Interviewer: A tyrosine sits at the end of an accessible strand in this target, an acyl-CoA thioesterase from Marinifilaceae.

The target sequence is: MEFNHKKKIQIRFGDIDLMGHVNNGIQLSYLDLARMDYFEQVFGQVIKWSDSALIVAHLEIDYLSSITLKDKIEVHTKIYKIGNKSVGLFQNIVDVVTGEIKTKTSQVMVAYDQKLGGSMPVPETLKIRIREFEREVLIK

The starting 72-residue minibinder is: DFRFRIRIHIFRDRRFTVTIEDADGNKYRAEFYPSAGDSARDFFRALSRDFDGRFADVFNFFFDFLFLRFAR

Structure prediction before any mutation:
Amino acid sequence: MEFNHKKKIQIRFGDIDLMGHVNNGIQLSYLDLARMDYFEQVFGQVIKWSDSALIVAHLEIDYLSSITLKDKIEVHTKIYKIGNKSVGLFQNIVDVVTGEIKTKTSQVMVAYDQKLGGSMPVPETLKIRIREFEREVLIK
Amino acid sequence: DFRFRIRIHIFRDRRFTVTIEDADGNKYRAEFYPSAGDSARDFFRALSRDFDGRFADVFNFFFDFLFLRFAR
Repeated sequence: MEFNHKKKIQIRFGDIDLMGHVNNGIQLSYLDLARMDYFEQVFGQVIKWSDSALIVAHLEIDYLSSITLKDKIEVHTKIYKIGNKSVGLFQNIVDVVTGEIKTKTSQVMVAYDQKLGGSMPVPETLKIRIREFEREVLIK
Repeated sequence: DFRFRIRIHIFRDRRFTVTIEDADGNKYRAEFYPSAGDSARDFFRALSRDFDGRFADVFNFFFDFLFLRFAR
């Protein structure tokens, strides 16, 4: 699988638990940071969510190997699938020296109208931007 | 090989399931129907209780990652 978006992550001393590993929950914050950066790059600016959002409806996380302070890591992010009301997203935390995947994730995010309180179609403008950035995306 | 796996699904009726499998093949499962107005603390407590305190380090971050990151 080829990724077009890779975000370098600065591991901080405070991220390390008593076992000498990056806290498993803090890894979610790395994923979140990279996902926001991905959306900014793909959609051209920070999305304002006052009336709508993308929210996670399905999440799979495989924690494969521990991350230490000495590791050099990136988060690789890709939308691989566009549905009517949802997008499918992969995010991996990768050791850049070895190419090892330390944590592997897949997500389904649903477009949500916060004012009306329900799911909504993914805006066509967003679908176009995704297809321009991700040339092999699956369309339902 | 993996250290552990988490699977979360949120259904249309807002029930969600959480399953975790560890490296020894032990499987843990919980099912929730969050009440309106539940806080991040309420969500964390429910998950921690159903998993007997296991994986609490991950559950502290789930609420912001899943639900309200963009609204705050």

How do they meet?

Designer: The binder's first strand pairs with the target's, from A57 to that tyrosine, Y63. Its second helix lies against the target's helical surface, including L28 and R35. All structures and outcomes here are computed, with no affinity measurements behind them. Each variant is compared with the template, the best design so far.

Interviewer: What does R7K+F65M do?

Designer: Predicted binding is weaker. Binder F65 fits among target L28, L31, D32, R35, L59 and Q107, whereas methionine finds no lasting contact, and the binder shifts. Lysine also loses arginine's salt bridges to target E60 and D62, so either mutation could contribute.

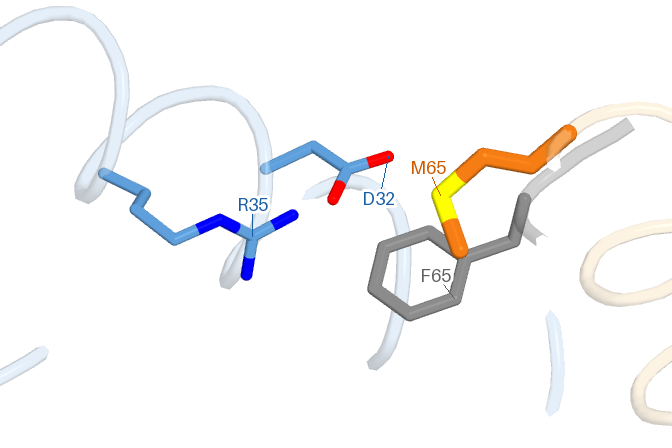
F65M near target D32 and R35, with the old binder overlaid on the new pose (old side chain gray, new orange, target blue). Each close-up shows one of several predicted models, with close polar atoms joined by dashes; the discussion ignores those that don't recur across predictions.

Interviewer: And F2I+R5Q?

Designer: It is expected to be a much weaker binder. Glutamine replaces the salt bridge to target D62 with a hydrogen bond. Binder position 2 only grazes the target either way, but neighboring R3 loses its hydrogen bonds to target N24 and Y63, suggesting that this end of the strand loosens.

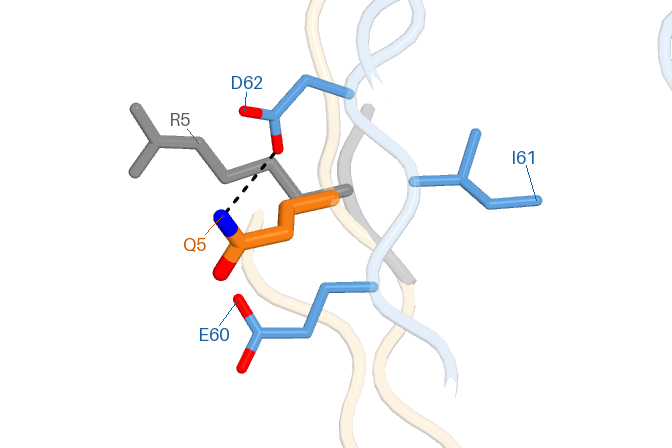
R5Q beside target E60, I61 and D62.

Interviewer: What about F4L+I6V+R7K?

Designer: That is predicted to be neutral, so the template stays. Leucine and valine preserve the backbone pairing with target Y63 and I61. Lysine again loses the salt bridges, perhaps offset by binder F67 and L68 reaching target I55 and F39. This points toward F65M as the main liability earlier.

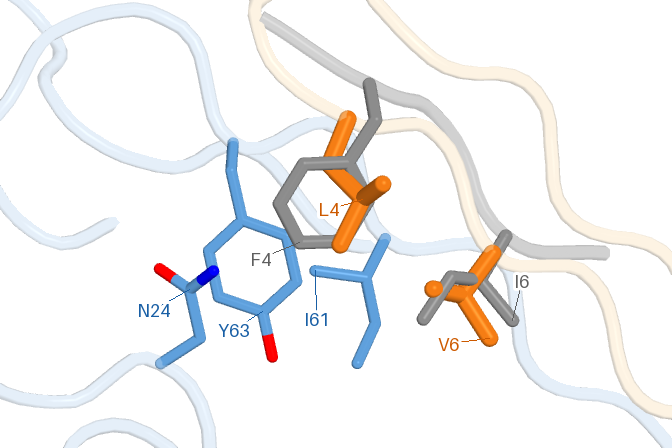
F4L and I6V with target N24, I61 and Y63.

Interviewer: How does R7H+F67A fare?

Designer: It is computed to be unfavorable. Histidine hydrogen-bonds to target H58, abandoning arginine's links to target E60, I61 and D62, and binder I8 loses its bond to H58 and its packing against target L59. Binder position 67 has no steady contact either way, so the visible losses lie mostly along the strand.

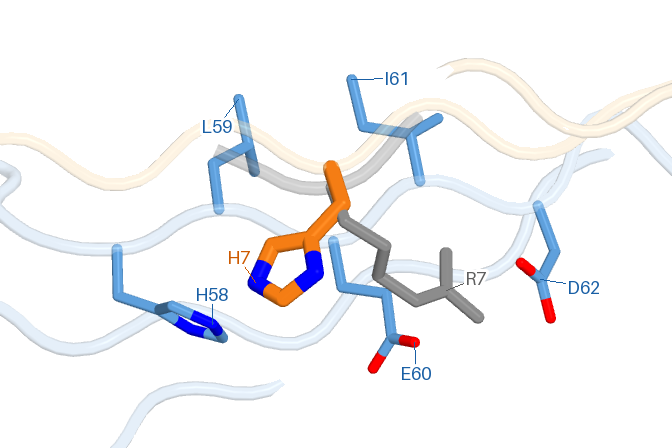
R7H alongside target residues H58 through D62.

Interviewer: What happens with F2G+F65I?

Designer: Predicted binding is weaker. Neither new residue holds a target contact, the binder shifts, and its R3 unpairs from target Y63. Isoleucine is hydrophobic, but its short, branched shape probably cannot fill the space that the ring of binder F65 occupies.

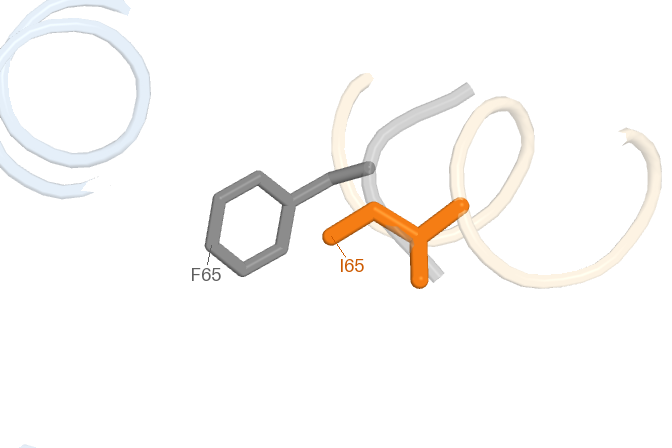
F65I, with the old binder overlaid on the new pose.

Interviewer: And R3I+F4L+F61T?

Designer: This is predicted to be strongly deleterious. Isoleucine loses arginine's hydrogen bonds to target N24 and Y63, leucine keeps only its backbone pairing, and the small threonine no longer reaches target I26. Strand and helix both lose contact, which may explain the size of the drop.

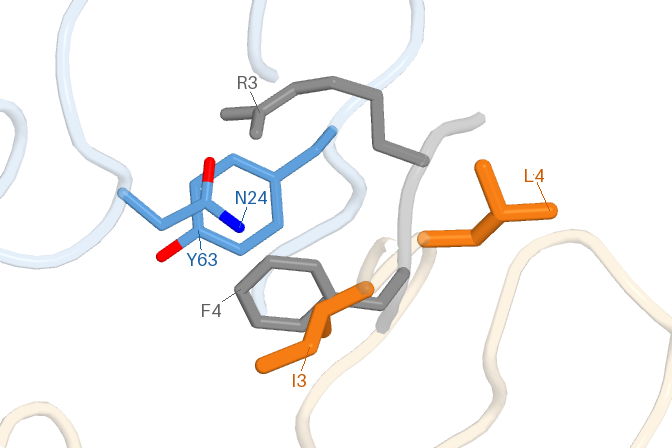
R3I and F4L near target N24 and Y63, with the old binder overlaid on the new pose.

Interviewer: What of F2M+R3I+R7H?

Designer: The variant is expected to be a weaker binder. Methionine rests against target L64, but isoleucine cannot reproduce arginine's bond to target N24, and histidine again trades the salt bridges for target H58. The added packing apparently does not repay the lost polar contacts.

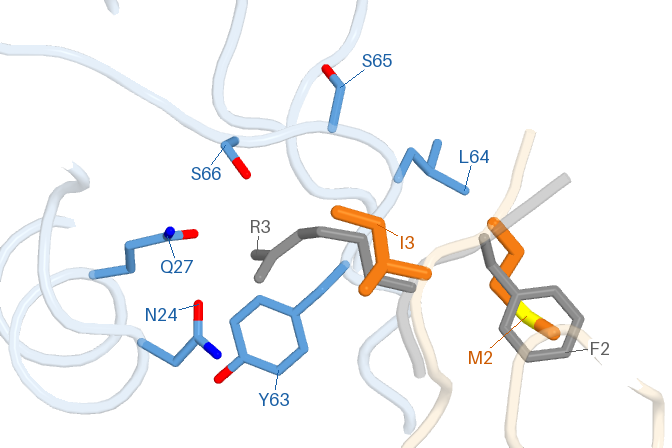
R3I and F2M with target N24, Q27 and Y63 through S66.

Interviewer: How about F4L+T17V?

Designer: Predicted binding is stronger, and this becomes the template. Leucine keeps the backbone bond and packing with target Y63 while giving up N24, and binder F61 gains target S29. Position 17, in the binder's second strand, has no steady target contact. Valine suits strands and may steady the fold, but neither mutation is tested alone.

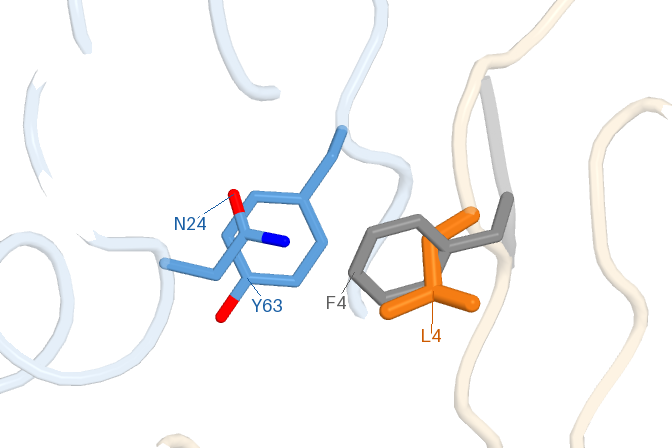
F4L beside target N24 and Y63.

Interviewer: What does R5Q+F61K+R69S do?

Designer: It is computed to be unfavorable. Glutamine again forfeits the salt bridge to target D62. Lysine touches target G25 and L28 but misses I26 and S29, a surface that a broad ring probably covers better. Serine gains a hydrogen bond to the backbone of target L54, apparently too little to compensate.

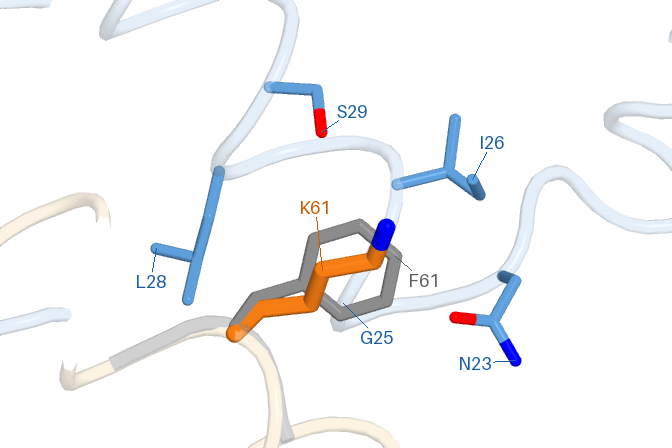
F61K with target N23, G25, I26, L28 and S29.

Interviewer: And I6V+D57F?

Designer: The pair is predicted to be deleterious. Valine keeps the backbone pairing with target I61. Binder D57 only brushes the target, and phenylalanine there settles against target N23, while binder F61 loses target L28 and S29. The added bulk may disturb how the helix sits.

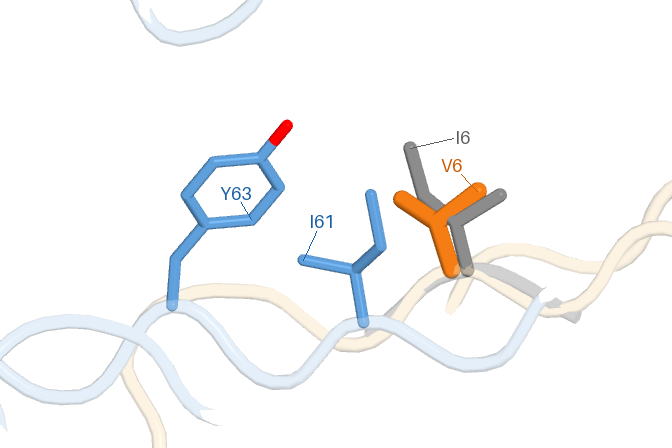
I6V near target I61 and Y63.

Interviewer: What comes of A40R+L68A?

Designer: It is expected to be a stronger binder, and both mutations join the template. The contacts do not explain why. Position 40, in the binder's first helix, has no lasting target contact before or after, and alanine gives up leucine's packing against target F39 and M109.

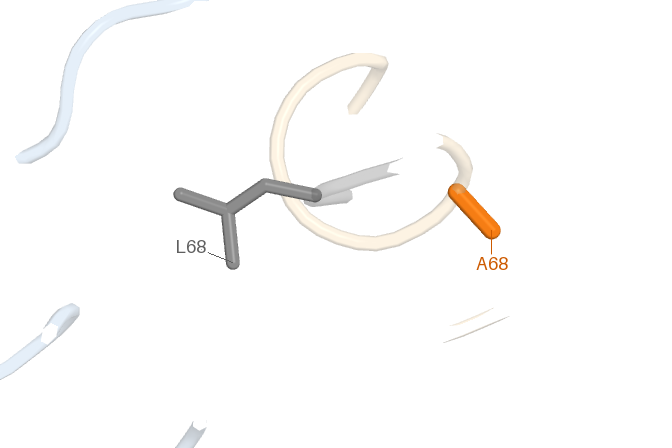
L68A, with the old binder overlaid on the new pose.

Interviewer: How does D1L+H9Y+V58R fare?

Designer: Predicted binding is much weaker. Tyrosine still touches target H58 but loses histidine's hydrogen bond, and arginine lies against target G25 where valine met N24. Binder position 1 stays peripheral. Binder R3 and F65 also lose hydrogen bonds to target N24 and R35, so the disturbance seems to spread across the interface.

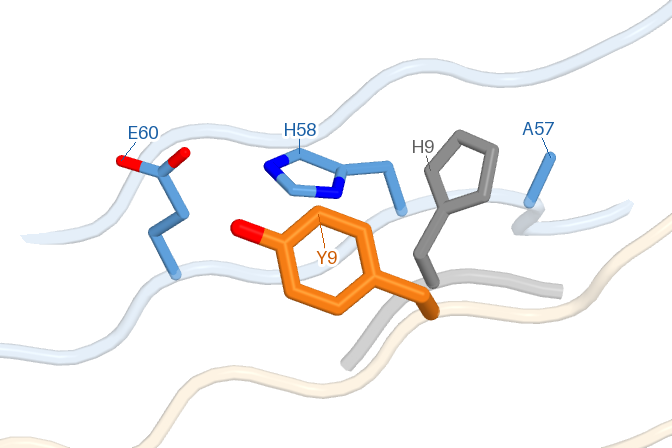
H9Y beside target A57, H58 and E60.

Interviewer: What about F61Y+F65H?

Designer: That is computed to be unfavorable. Tyrosine touches target L28 and S29, leaving G25 and I26, while histidine keeps none of the contacts of binder F65. A smaller, more polar ring seems a poor match for that leucine-lined patch.

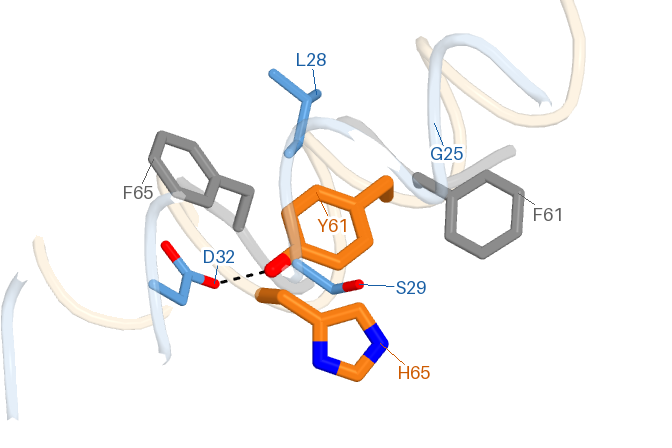
F65H and F61Y near target G25, L28, S29 and D32, with the old binder overlaid on the new pose.

Interviewer: And I6V+A56D+F61Y?

Designer: It is predicted to be beneficial, and all three enter the template. Valine keeps its pairing with target I61, tyrosine covers target G25, I26 and L28 as phenylalanine does, and binder position 56 remains without a steady contact. These unchanged contacts leave the gain unexplained. Tyrosine is tolerated here, though, which suggests that F65H drives the previous loss.

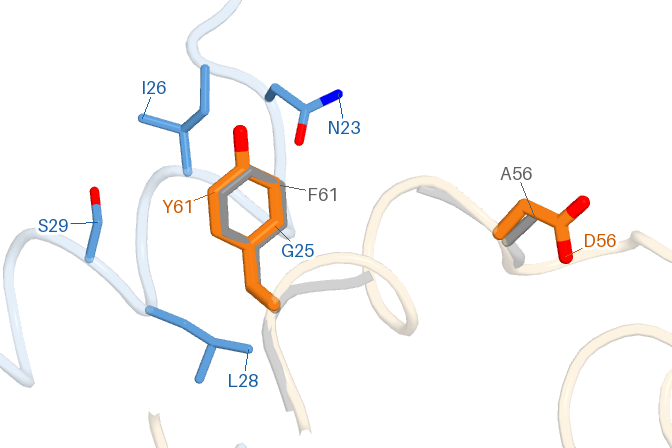
F61Y and A56D with target N23, G25, I26, L28 and S29.

Interviewer: What happens with S39T+D57F?

Designer: It is expected to be a far weaker binder. Loop position 39 holds no target contact either way. The new phenylalanine leans on target N24, which aspartate only skims, and binder F70 loses target M36. Both variants carrying D57F fare poorly, casting suspicion on it, although these small changes hardly explain so large a drop.

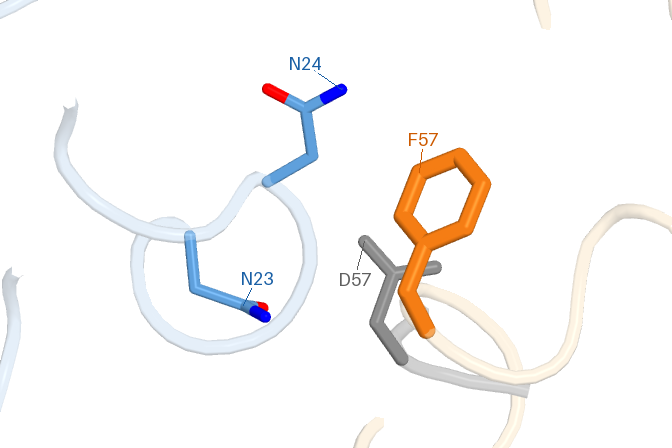
D57F beside target N23 and N24.

Interviewer: And R3S+R5E+R7Q?

Designer: This is predicted to be strongly deleterious. No reliable bound arrangement emerges, so the new contacts are unknown. The mutations remove the arginines that engage target N24, E60 and D62, and put a negative charge opposite D62, where repulsion is plausible.

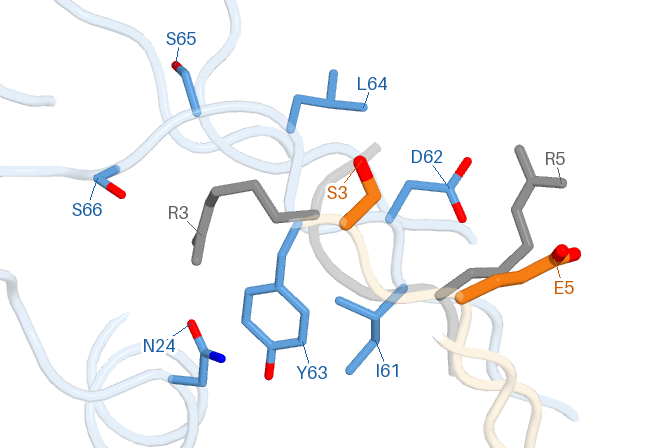
R3S and R5E near target N24 and I61 through S66, with the variant overlaid on the template's pose.

Interviewer: Which design comes out best overall?

Designer: The one carrying F4L+I6V+T17V+A40R+A56D+F61Y+L68A. Its predicted binding is much stronger than the starting design's, and its interface is modelled with confidence.

Its sequence is: DFRLRVRIHIFRDRRFVVTIEDADGNKYRAEFYPSAGDSRRDFFRALSRDFDGRFDDVFNYFFDFLFARFAR

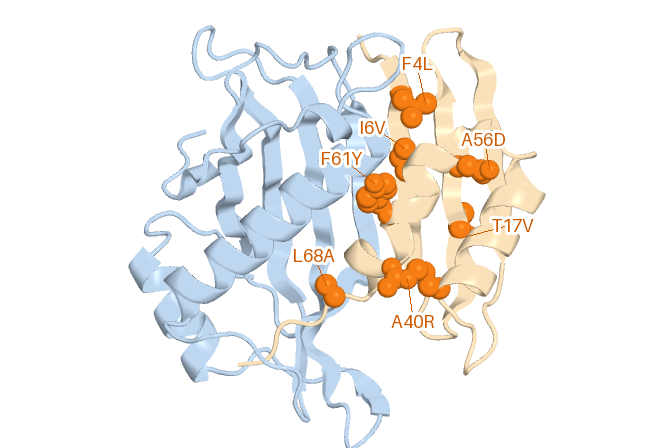
The whole final complex, with the target pale blue, the binder pale orange and side chains that differ from the start as orange spheres.

Interviewer: What does this target want from a binder?

Designer: The predictions favor a strand paired with target A57 through Y63, presenting polar side chains matched to it. Binder R3 reaches target N24, binder R5 and R7 meet the target's acidic E60 and D62, and binder H9 bonds to target H58. Binder positions 4 and 6 pair through the backbone and accept the smaller leucine and valine.

On the binder's helix, they favor phenylalanine at 65, among the target's leucines, and phenylalanine or tyrosine at 61, over target G25, I26 and L28.

Because the mutations come in groups, the cautions about single positions are inferences. In the binder, the predictions argue against methionine, isoleucine or histidine at 65, a nonaromatic residue at 61, phenylalanine at 57, and stripping the positive charge from the pairing strand.